Student: The target is a PknH-like extracellular domain-containing protein from Streptomyces.

Target sequence: MNVRKAAVAIGASLALLSGCGGGTGEAPSLDAKQTVATLPDAKSVPGWEVSLEPVAYSLKKALSMGVGRCYGEAPDSCARVRFLGVSAFHQQGKPDLSFIVQTYKDSATAKSAYRAVWKGWKGRVPSSRPVNVGEVGEQRDAVAGLSASMAKDSKGTLVQVRVGSVIMLSMAESVPRIEMADSFLTKFATVFAQRADQVQEGKTPTAGLRGV

Starting nanobody: QVQLQESGGGLVQAGGSLRLSCTTSGFTLSRLLASWFRQAPGEEREFVGAISASGGSTYYADSVKGRFTISRDNAKNTFYLQMNSLKTEDTAVYYCAARKATILGDYLAGVGAYWGQGTQVTVSS

Here is the predicted structure of the unmutated complex.
Amino acid sequence: MNVRKAAVAIGASLALLSGCGGGTGEAPSLDAKQTVATLPDAKSVPGWEVSLEPVAYSLKKALSMGVGRCYGEAPDSCARVRFLGVSAFHQQGKPDLSFIVQTYKDSATAKSAYRAVWKGWKGRVPSSRPVNVGEVGEQRDAVAGLSASMAKDSKGTLVQVRVGSVIMLSMAESVPRIEMADSFLTKFATVFAQRADQVQEGKTPTAGLRGV
Amino acid sequence: QVQLQESGGGLVQAGGSLRLSCTTSGFTLSRLLASWFRQAPGEEREFVGAISASGGSTYYADSVKGRFTISRDNAKNTFYLQMNSLKTEDTAVYYCAARKATILGDYLAGVGAYWGQGTQVTVSS
Repeated sequence: MNVRKAAVAIGASLALLSGCGGGTGEAPSLDAKQTVATLPDAKSVPGWEVSLEPVAYSLKKALSMGVGRCYGEAPDSCARVRFLGVSAFHQQGKPDLSFIVQTYKDSATAKSAYRAVWKGWKGRVPSSRPVNVGEVGEQRDAVAGLSASMAKDSKGTLVQVRVGSVIMLSMAESVPRIEMADSFLTKFATVFAQRADQVQEGKTPTAGLRGV
Repeated sequence: QVQLQESGGGLVQAGGSLRLSCTTSGFTLSRLLASWFRQAPGEEREFVGAISASGGSTYYADSVKGRFTISRDNAKNTFYLQMNSLKTEDTAVYYCAARKATILGDYLAGVGAYWGQGTQVTVSS
């Protein structure tokens, strides 16, 4: 018997239990501590000061605190989110960095939510235009424009990436404007995606920048 | 230093209306995300609604949507919560809050905010 045929028969039963989707349909449902662990932290971005330590909330708690802004008219952007996590950093002479993670029960759920989440976030960058971030994660989108302050002398850049059961947002924002190469945020988004992949593999994440 | 002062709380019958005001000082309101929270006795503080710095976007908790309206008057450094069709479950201390308007800040209305002292709203049956 062909090994592929035997694996397919067993895999078909497991695939039905794991739901629909690609090769990451078996991605685990992350708990609150694992959600925090996906976020860039001080060790993973050396040389940056912490503005907000990595923290996560259940969706219900986040909404009661005014975190996640999935209220009323935008339910699809936060629909089926399990946990919301944030961290933020500052370095003199650089844009402020912020990171958000939204976790889902599985990869299929995160995949189905991705476009609605992007539509909501993209709309928060005034006068935006698409930016190419390369091959980060399994799904990716990016825009650059003004900061949310709408000041003409400002810049906001936003990258959204999906890996398995999590959607990640990386943000760079400056008022007054600090010019950076479009690739500036890509390296942070890459670290974020690598950490999320490690956590979903059941590992303590080690991905980070090397002295940047 | 940003300071916030609520006013307009009080006793009102169910089905009635009440308007809360929050006056800001120490920073220009037009650069702030402005929000309202409430806390009933023995409960955690909960989000009620927010209005963007530009005034172009408003957000409401599902429990108040369609009954409550947030507005701002940047010339007076004041924002408001109009509460209509009040219910007994709306009884709480209402807090105004404000924070720097950023992409992240719109996501974090209650985190890193400046807070008012609170005003009691009591809805009698």

Tutor: All structures and binding effects here are computational predictions, not experimental measurements.

Student: The first design makes Ile103→Phe, Asp106→Pro, Gly110→Leu and Val111→Leu in the binder's CDR3 loop. Originally, Ile103 touches target Trp121, Gly156 and Glu173, and Val111 touches target Leu52. Asp106 and Gly110 make backbone hydrogen bonds with target Arg69 and Met65, respectively. What happens?

Tutor: The calculation disfavors it, so the starting nanobody remains the parent. Phe103 and Leu111 find new partners, but Pro106 and Leu110 have no steady ones. The binder shifts, losing framework contacts, including Glu44's salt bridge to target Lys61. Adding proline and removing glycine may restrict the loop's shape.

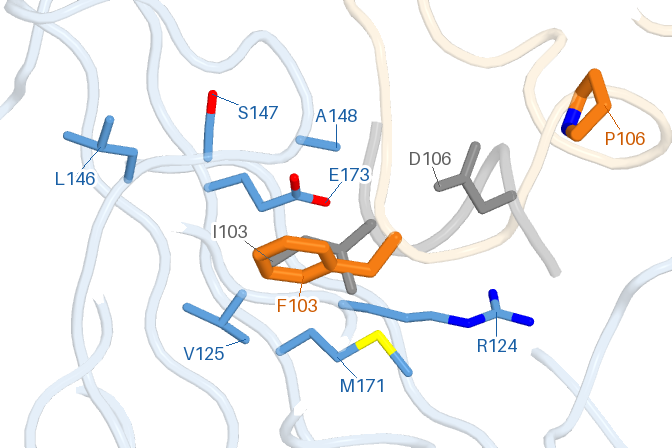
Ile103→Phe and Asp106→Pro near target Arg124 and Glu173, with old side chains gray, new ones orange and target residues blue. These views use one predicted model apiece and draw its polar contacts as dashes; some don't hold up in repeat predictions, and the text doesn't count them.

Student: Next come Ile103→Asp, Tyr107→Phe, Leu108→Ile and Gly110→Asn. Tyr107 lies against target Ile100 and Trp121, among others, and hydrogen-bonds to target Gly68 and Gln102. Leu108 touches target Val67 and Val86.

Tutor: This design is strongly disfavored, and no reliable binding arrangement emerges. Aspartate near target Glu173 could be repelled, but any of the swaps may contribute.

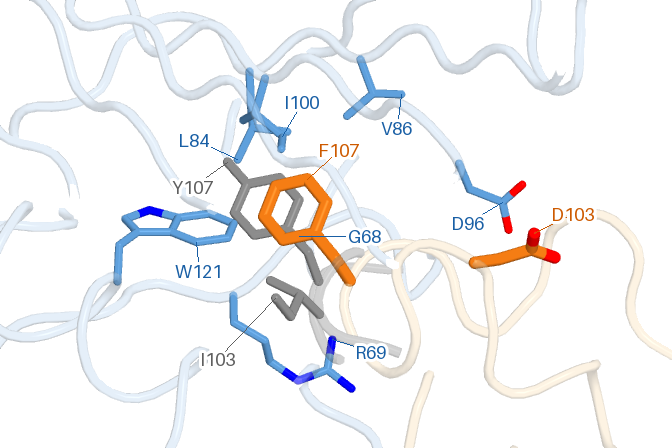
Tyr107→Phe and Ile103→Asp with target Gly68, Ile100 and Trp121.

Student: What about Ser54→Trp, Ala101→Ser, Ile103→Tyr and Tyr107→Val? Ser54, in CDR2, grazes target Met150, while Ala101 has no steady partner.

Tutor: The calculation strongly disfavors them and cannot place the binder with confidence. Valine probably cannot fill the space occupied by Tyr107's ring, and the added aromatics may crowd their neighbors.

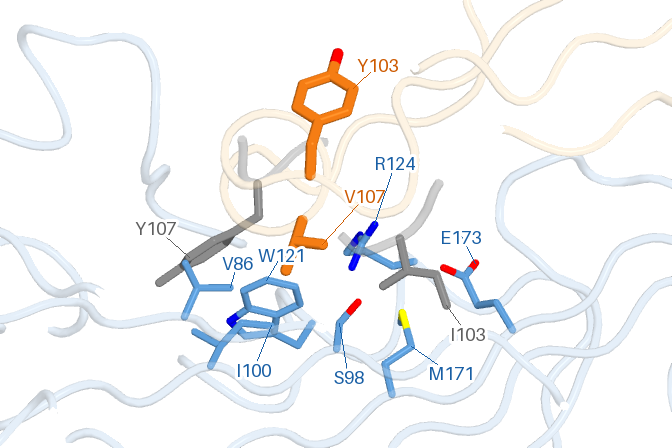
Tyr107→Val and Ile103→Tyr with target Ile100, Trp121 and Glu173.

Student: And Gly55→Ser alone? This CDR2 glycine makes no lasting contact.

Tutor: It is favored and becomes the parent. Ser55 only brushes target Glu73, but binder Tyr59 now hydrogen-bonds to that residue. Binder Ser54 settles against target Met150, and binder Leu104 gains a backbone hydrogen bond to target Glu173. Serine, being less flexible, may help by steadying CDR2.

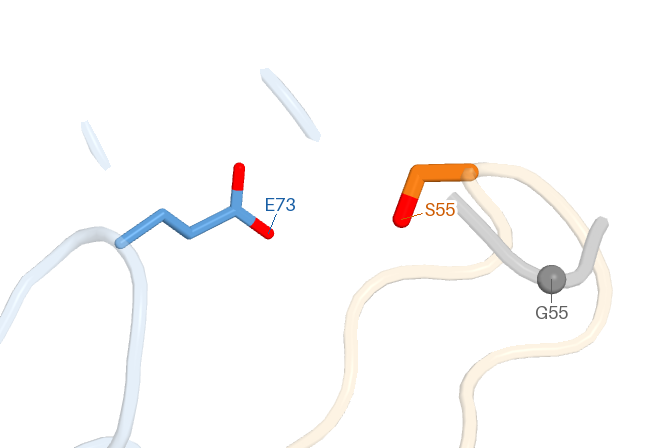
Gly55→Ser beside target Glu73.

Student: Then come Ser54→Lys, Thr102→Asp, Asp106→Gly and Gly110→Val. Ser54 rests on target Met150 and Gly110 bonds to target Met65. Thr102 grazes target Ala148 and Glu173, and Asp106 grazes target Arg124 and Ala148.

Tutor: That combination is strongly disfavored, with no dependable structure to inspect. Moving glycine's flexibility from one position to another could distort CDR3, and the new charges may fit poorly.

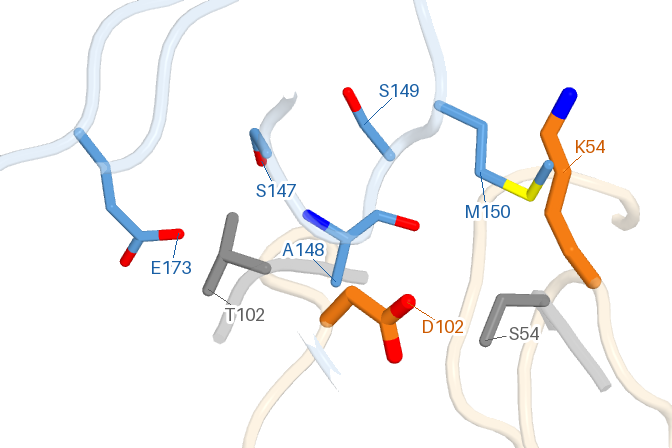
Ser54→Lys and Thr102→Asp with target Ala148, Met150 and Glu173.

Student: How do Ala53→Gly, Ser54→Ala, Ala101→Ser and Ile103→Leu fare? Ala53 has no steady contact, Ser54 meets target Met150, and Ala101 skims target residues 147–149. Ile103 touches target Trp121, Val125, Met171 and Glu173.

Tutor: The calculation favors them, and all four carry forward. Leu103 keeps those partners and adds target Arg124 and Ala148. Ala54 still meets target Met150, though binder Leu104 loses its backbone bond. Leucine's different branching may fit this largely nonpolar patch better, but its effect is not isolated.

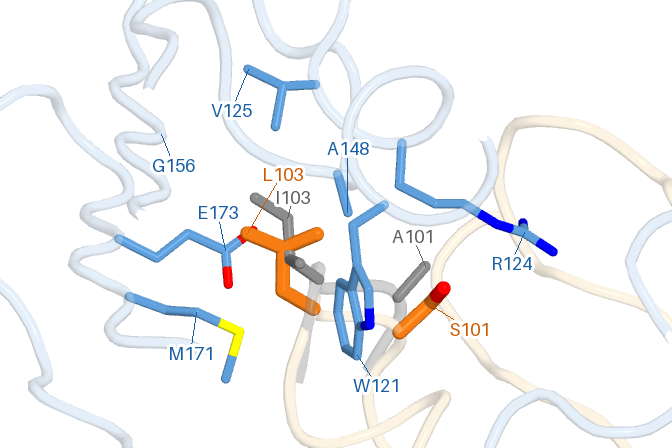
Ile103→Leu and Ala101→Ser with target Trp121, Arg124 and Ala148.

Student: Consider Ser101→Arg, Leu104→Tyr, Tyr107→Phe and Ala109→Thr. Ser101 grazes target Ser149, Leu104 touches target Ser98 and Met171, Tyr107 bonds to target Gly68 and Gln102, and Ala109 lies on target Gly66.

Tutor: This design is strongly disfavored. Arg101 and Thr109 gain hydrogen bonds to the target backbone, while Phe107 keeps much of tyrosine's packing but loses both its bonds. The new bonds may not compensate for a loosened anchor.

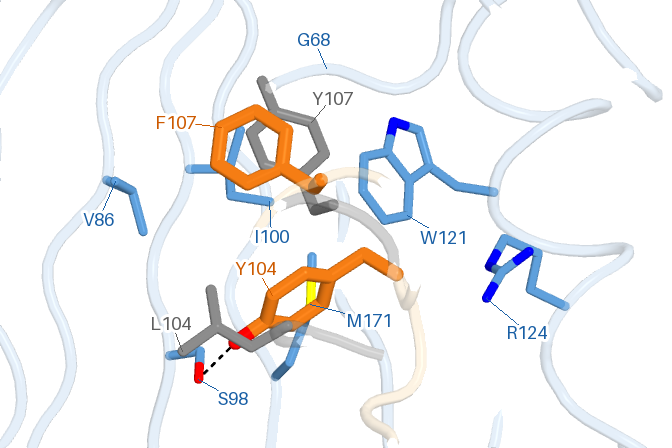
Tyr107→Phe and Leu104→Tyr with target Gly68, Ile100 and Met171.

Student: What of Ser101→Ala, Leu103→Glu, Tyr107→Phe and Val111→Ala? The first three start from the contacts just described, and Val111 brushes target Tyr57, Met65 and Val67.

Tutor: The calculation strongly disfavors them. Glu103 leaves leucine's patch for target Val175, the binder shifts, and its framework bonds to target Lys61 and Ser64 disappear. A carboxylate is probably costly to bury beside target Glu173.

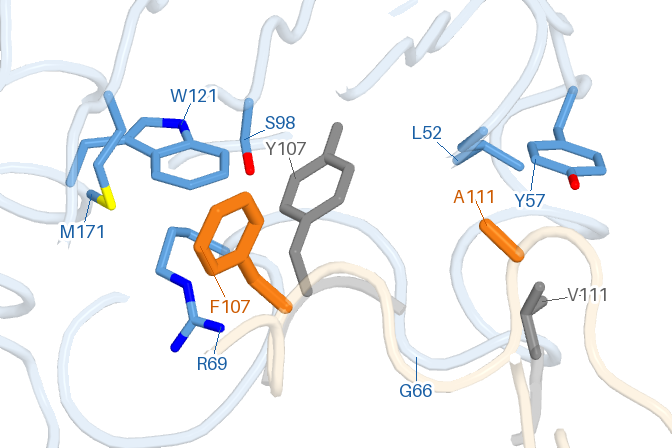
Tyr107→Phe and Val111→Ala with target Leu52, Tyr57 and Trp121.

Student: And Ala54→Ser, Leu103→Phe, Leu104→Ala and Tyr107→Phe? Ala54 touches target Met150, both leucines touch target Met171, and Tyr107 bonds to target Gln102.

Tutor: They are disfavored. Phe107 lacks that bond, Phe103 loses target Trp121 and Arg124 while gaining other neighbors, and Ala104 retains only target Met171. The missing tyrosine hydroxyl or the bulkier ring at 103 could be responsible.

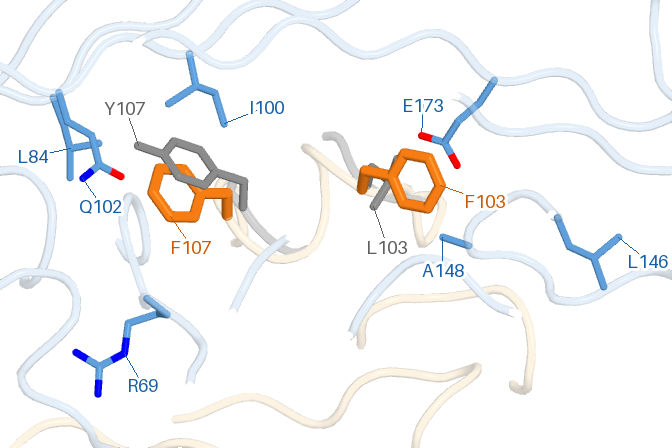
Leu103→Phe and Tyr107→Phe with target Gln102, Ala148 and Glu173.

Student: What does Arg31→Ser do? This CDR1 arginine lightly touches target Ser149 and Ala151.

Tutor: The calculation is essentially indifferent, and the parent stays. Ser31 has no steady contact, suggesting that arginine's glancing ones contribute little.

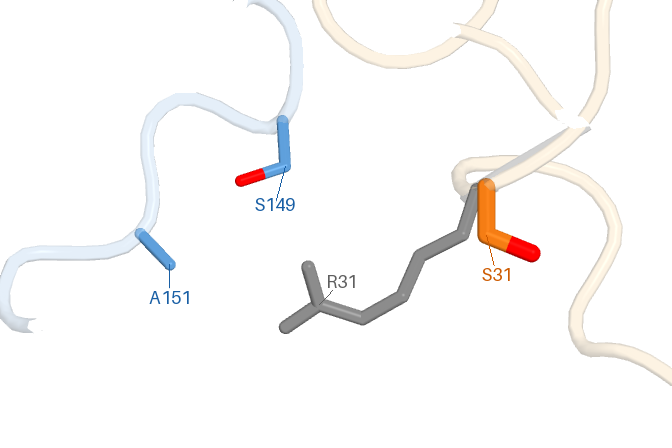
Arg31→Ser near target Ser149 and Ala151.

Student: And Leu103→His alone? Leucine sits among target Trp121, Val125 and Met171, with a backbone bond to target Glu173.

Tutor: It is disfavored by the calculation. His103 merely brushes target Asp96 and Glu173, without that packing or bond. This single swap suggests that a polar ring is a poor substitute for an aliphatic chain here.

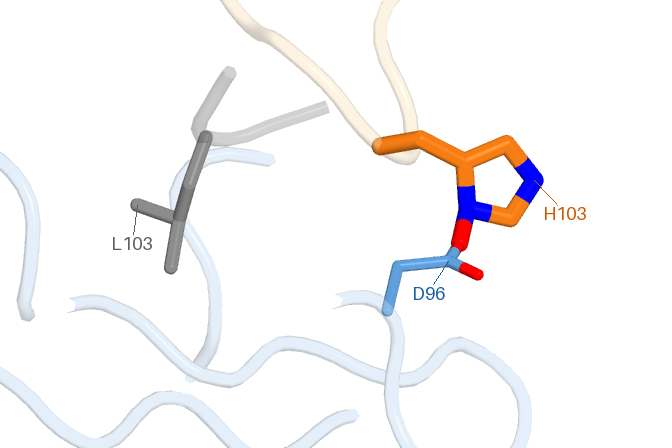
Leu103→His near target Asp96.

Student: Next are Thr28→Pro, Arg31→Ser, Leu104→Ala and Val111→Leu. Thr28, in CDR1, has no steady partner, Arg31 and Val111 make only light contacts, and Leu104 touches target Ser98 and Met171.

Tutor: This design is favored and becomes the parent. Leu111 reaches target Leu52, Ala104 keeps target Met171, and neither CDR1 position engages the target. Binder Leu103 gains target Gly156, while binder Tyr107 loses target Val67. The nonpolar contact at 111 may help, although the swaps share the credit.

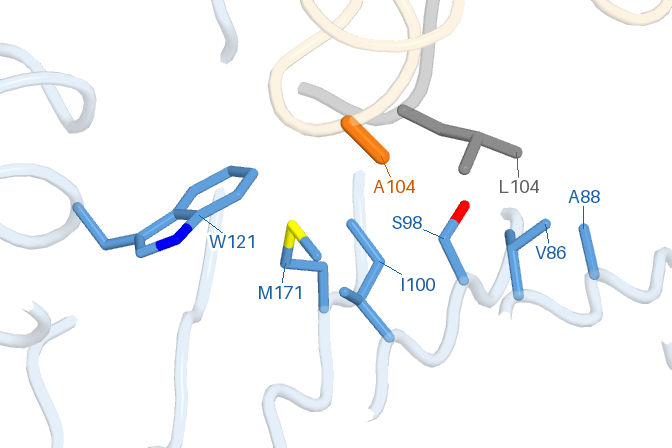
Leu104→Ala with target Ser98, Ile100 and Met171.

Student: How about Ser55→Gly, Tyr59→Leu, Leu108→Ile and Leu111→Tyr? Ser55 now grazes target Arg124 and Met150. The others rest on target Tyr71, Val86 and Leu52, respectively.

Tutor: The calculation strongly disfavors this set. Those three pairings survive, but contacts elsewhere vanish, including binder Phe37's with target Met65. Undoing the helpful serine swap may matter, though the contacts do not clearly explain so large a drop.

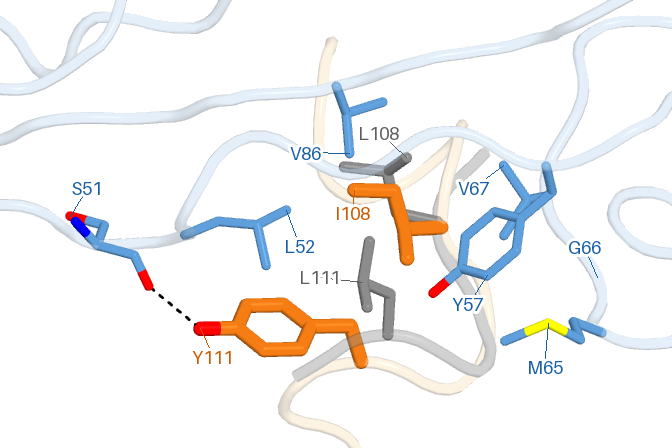
Leu111→Tyr and Leu108→Ile with target Leu52, Met65 and Val86.

Student: Then Ser55→Gln, Leu103→Gln, Tyr107→Ile and Leu111→Arg? Ser55 makes light contacts, and the leucines touch target Val125 and Leu52, respectively. In this parent, Tyr107 lies on target Trp121 and bonds to target Gly68, Arg69 and Arg124.

Tutor: They are strongly disfavored, and the binder's placement is uncertain. Making two nonpolar contacts polar while removing the aromatic ring probably strips away too much packing.

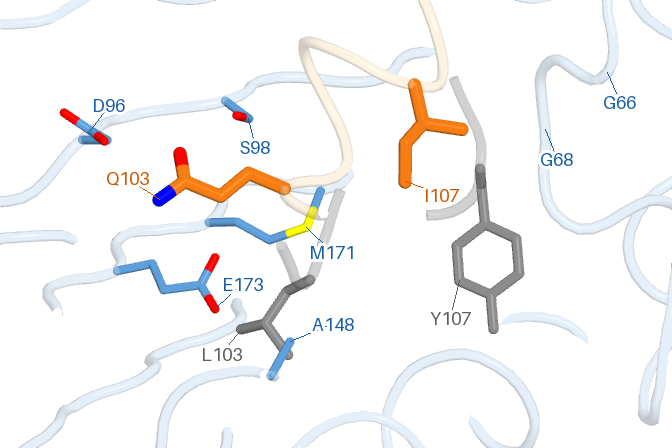
Leu103→Gln and Tyr107→Ile with target Gly68, Met171 and Glu173.

Student: What about Leu108→Tyr, where leucine touches target Val86?

Tutor: That swap is strongly disfavored by the calculation. Tyr108 adds target Leu52 and Ala88 and a backbone bond to target Gly66. However, the binder shifts, and CDR2 loses contacts with target Ser149, Met150 and Tyr71. The larger ring seems to gain local contacts at the expense of the overall fit.

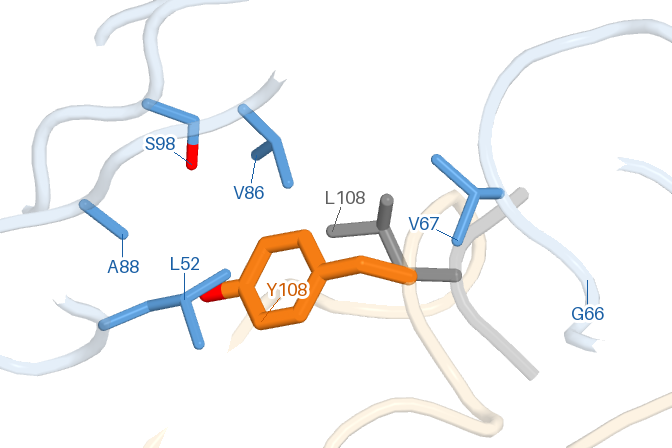
Leu108→Tyr with target Leu52, Val86 and Ala88.

Student: Which design comes out best, and what does this target want?

Tutor: The best carries Thr28→Pro, Arg31→Ser, Ala53→Gly, Ser54→Ala, Gly55→Ser, Ala101→Ser, Ile103→Leu, Leu104→Ala and Val111→Leu. The calculation strongly favors it over the start and places it confidently.

Final nanobody: QVQLQESGGGLVQAGGSLRLSCTTSGFPLSSLLASWFRQAPGEEREFVGAISGASGSTYYADSVKGRFTISRDNAKNTFYLQMNSLKTEDTAVYYCAARKSTLAGDYLAGLGAYWGQGTQVTVSS

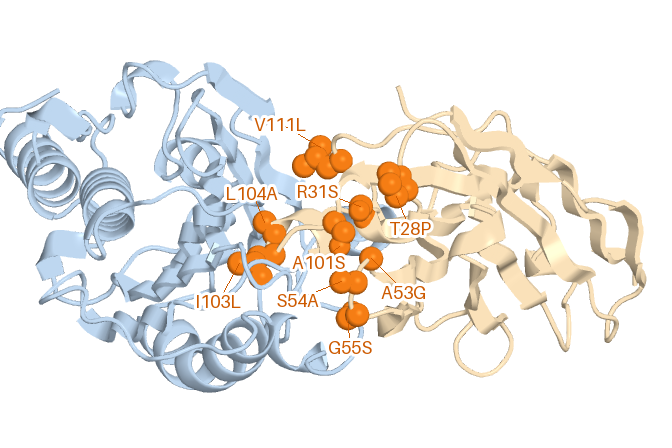
The final complex, with the target pale blue, the binder pale orange and side chains that differ from the start as orange spheres.

Tutor: The predictions favor a CDR3 with leucines at 103, 108 and 111, against target Val125, Val86 and Leu52, respectively. They favor keeping binder Tyr107, which both packs and hydrogen-bonds, although it is never swapped alone. Alanine suffices at 104, and binder Asp106 forms a salt bridge with target Arg124.

The binder's small Ala109 and Gly110 pair with the target backbone at Gly66 and Met65. Framework Phe37, Glu44 and Phe47 hold target Met65, Lys61 and Ser64. In CDR2, serine is favored over glycine at 55, with Ala54 on target Met150 and Tyr59 on target Tyr71.

The predictions argue most directly against histidine at binder position 103 and tyrosine at 108. Combined swaps also caution against charged, polar or aromatic residues at 103, and against replacing Tyr107 or Gly110.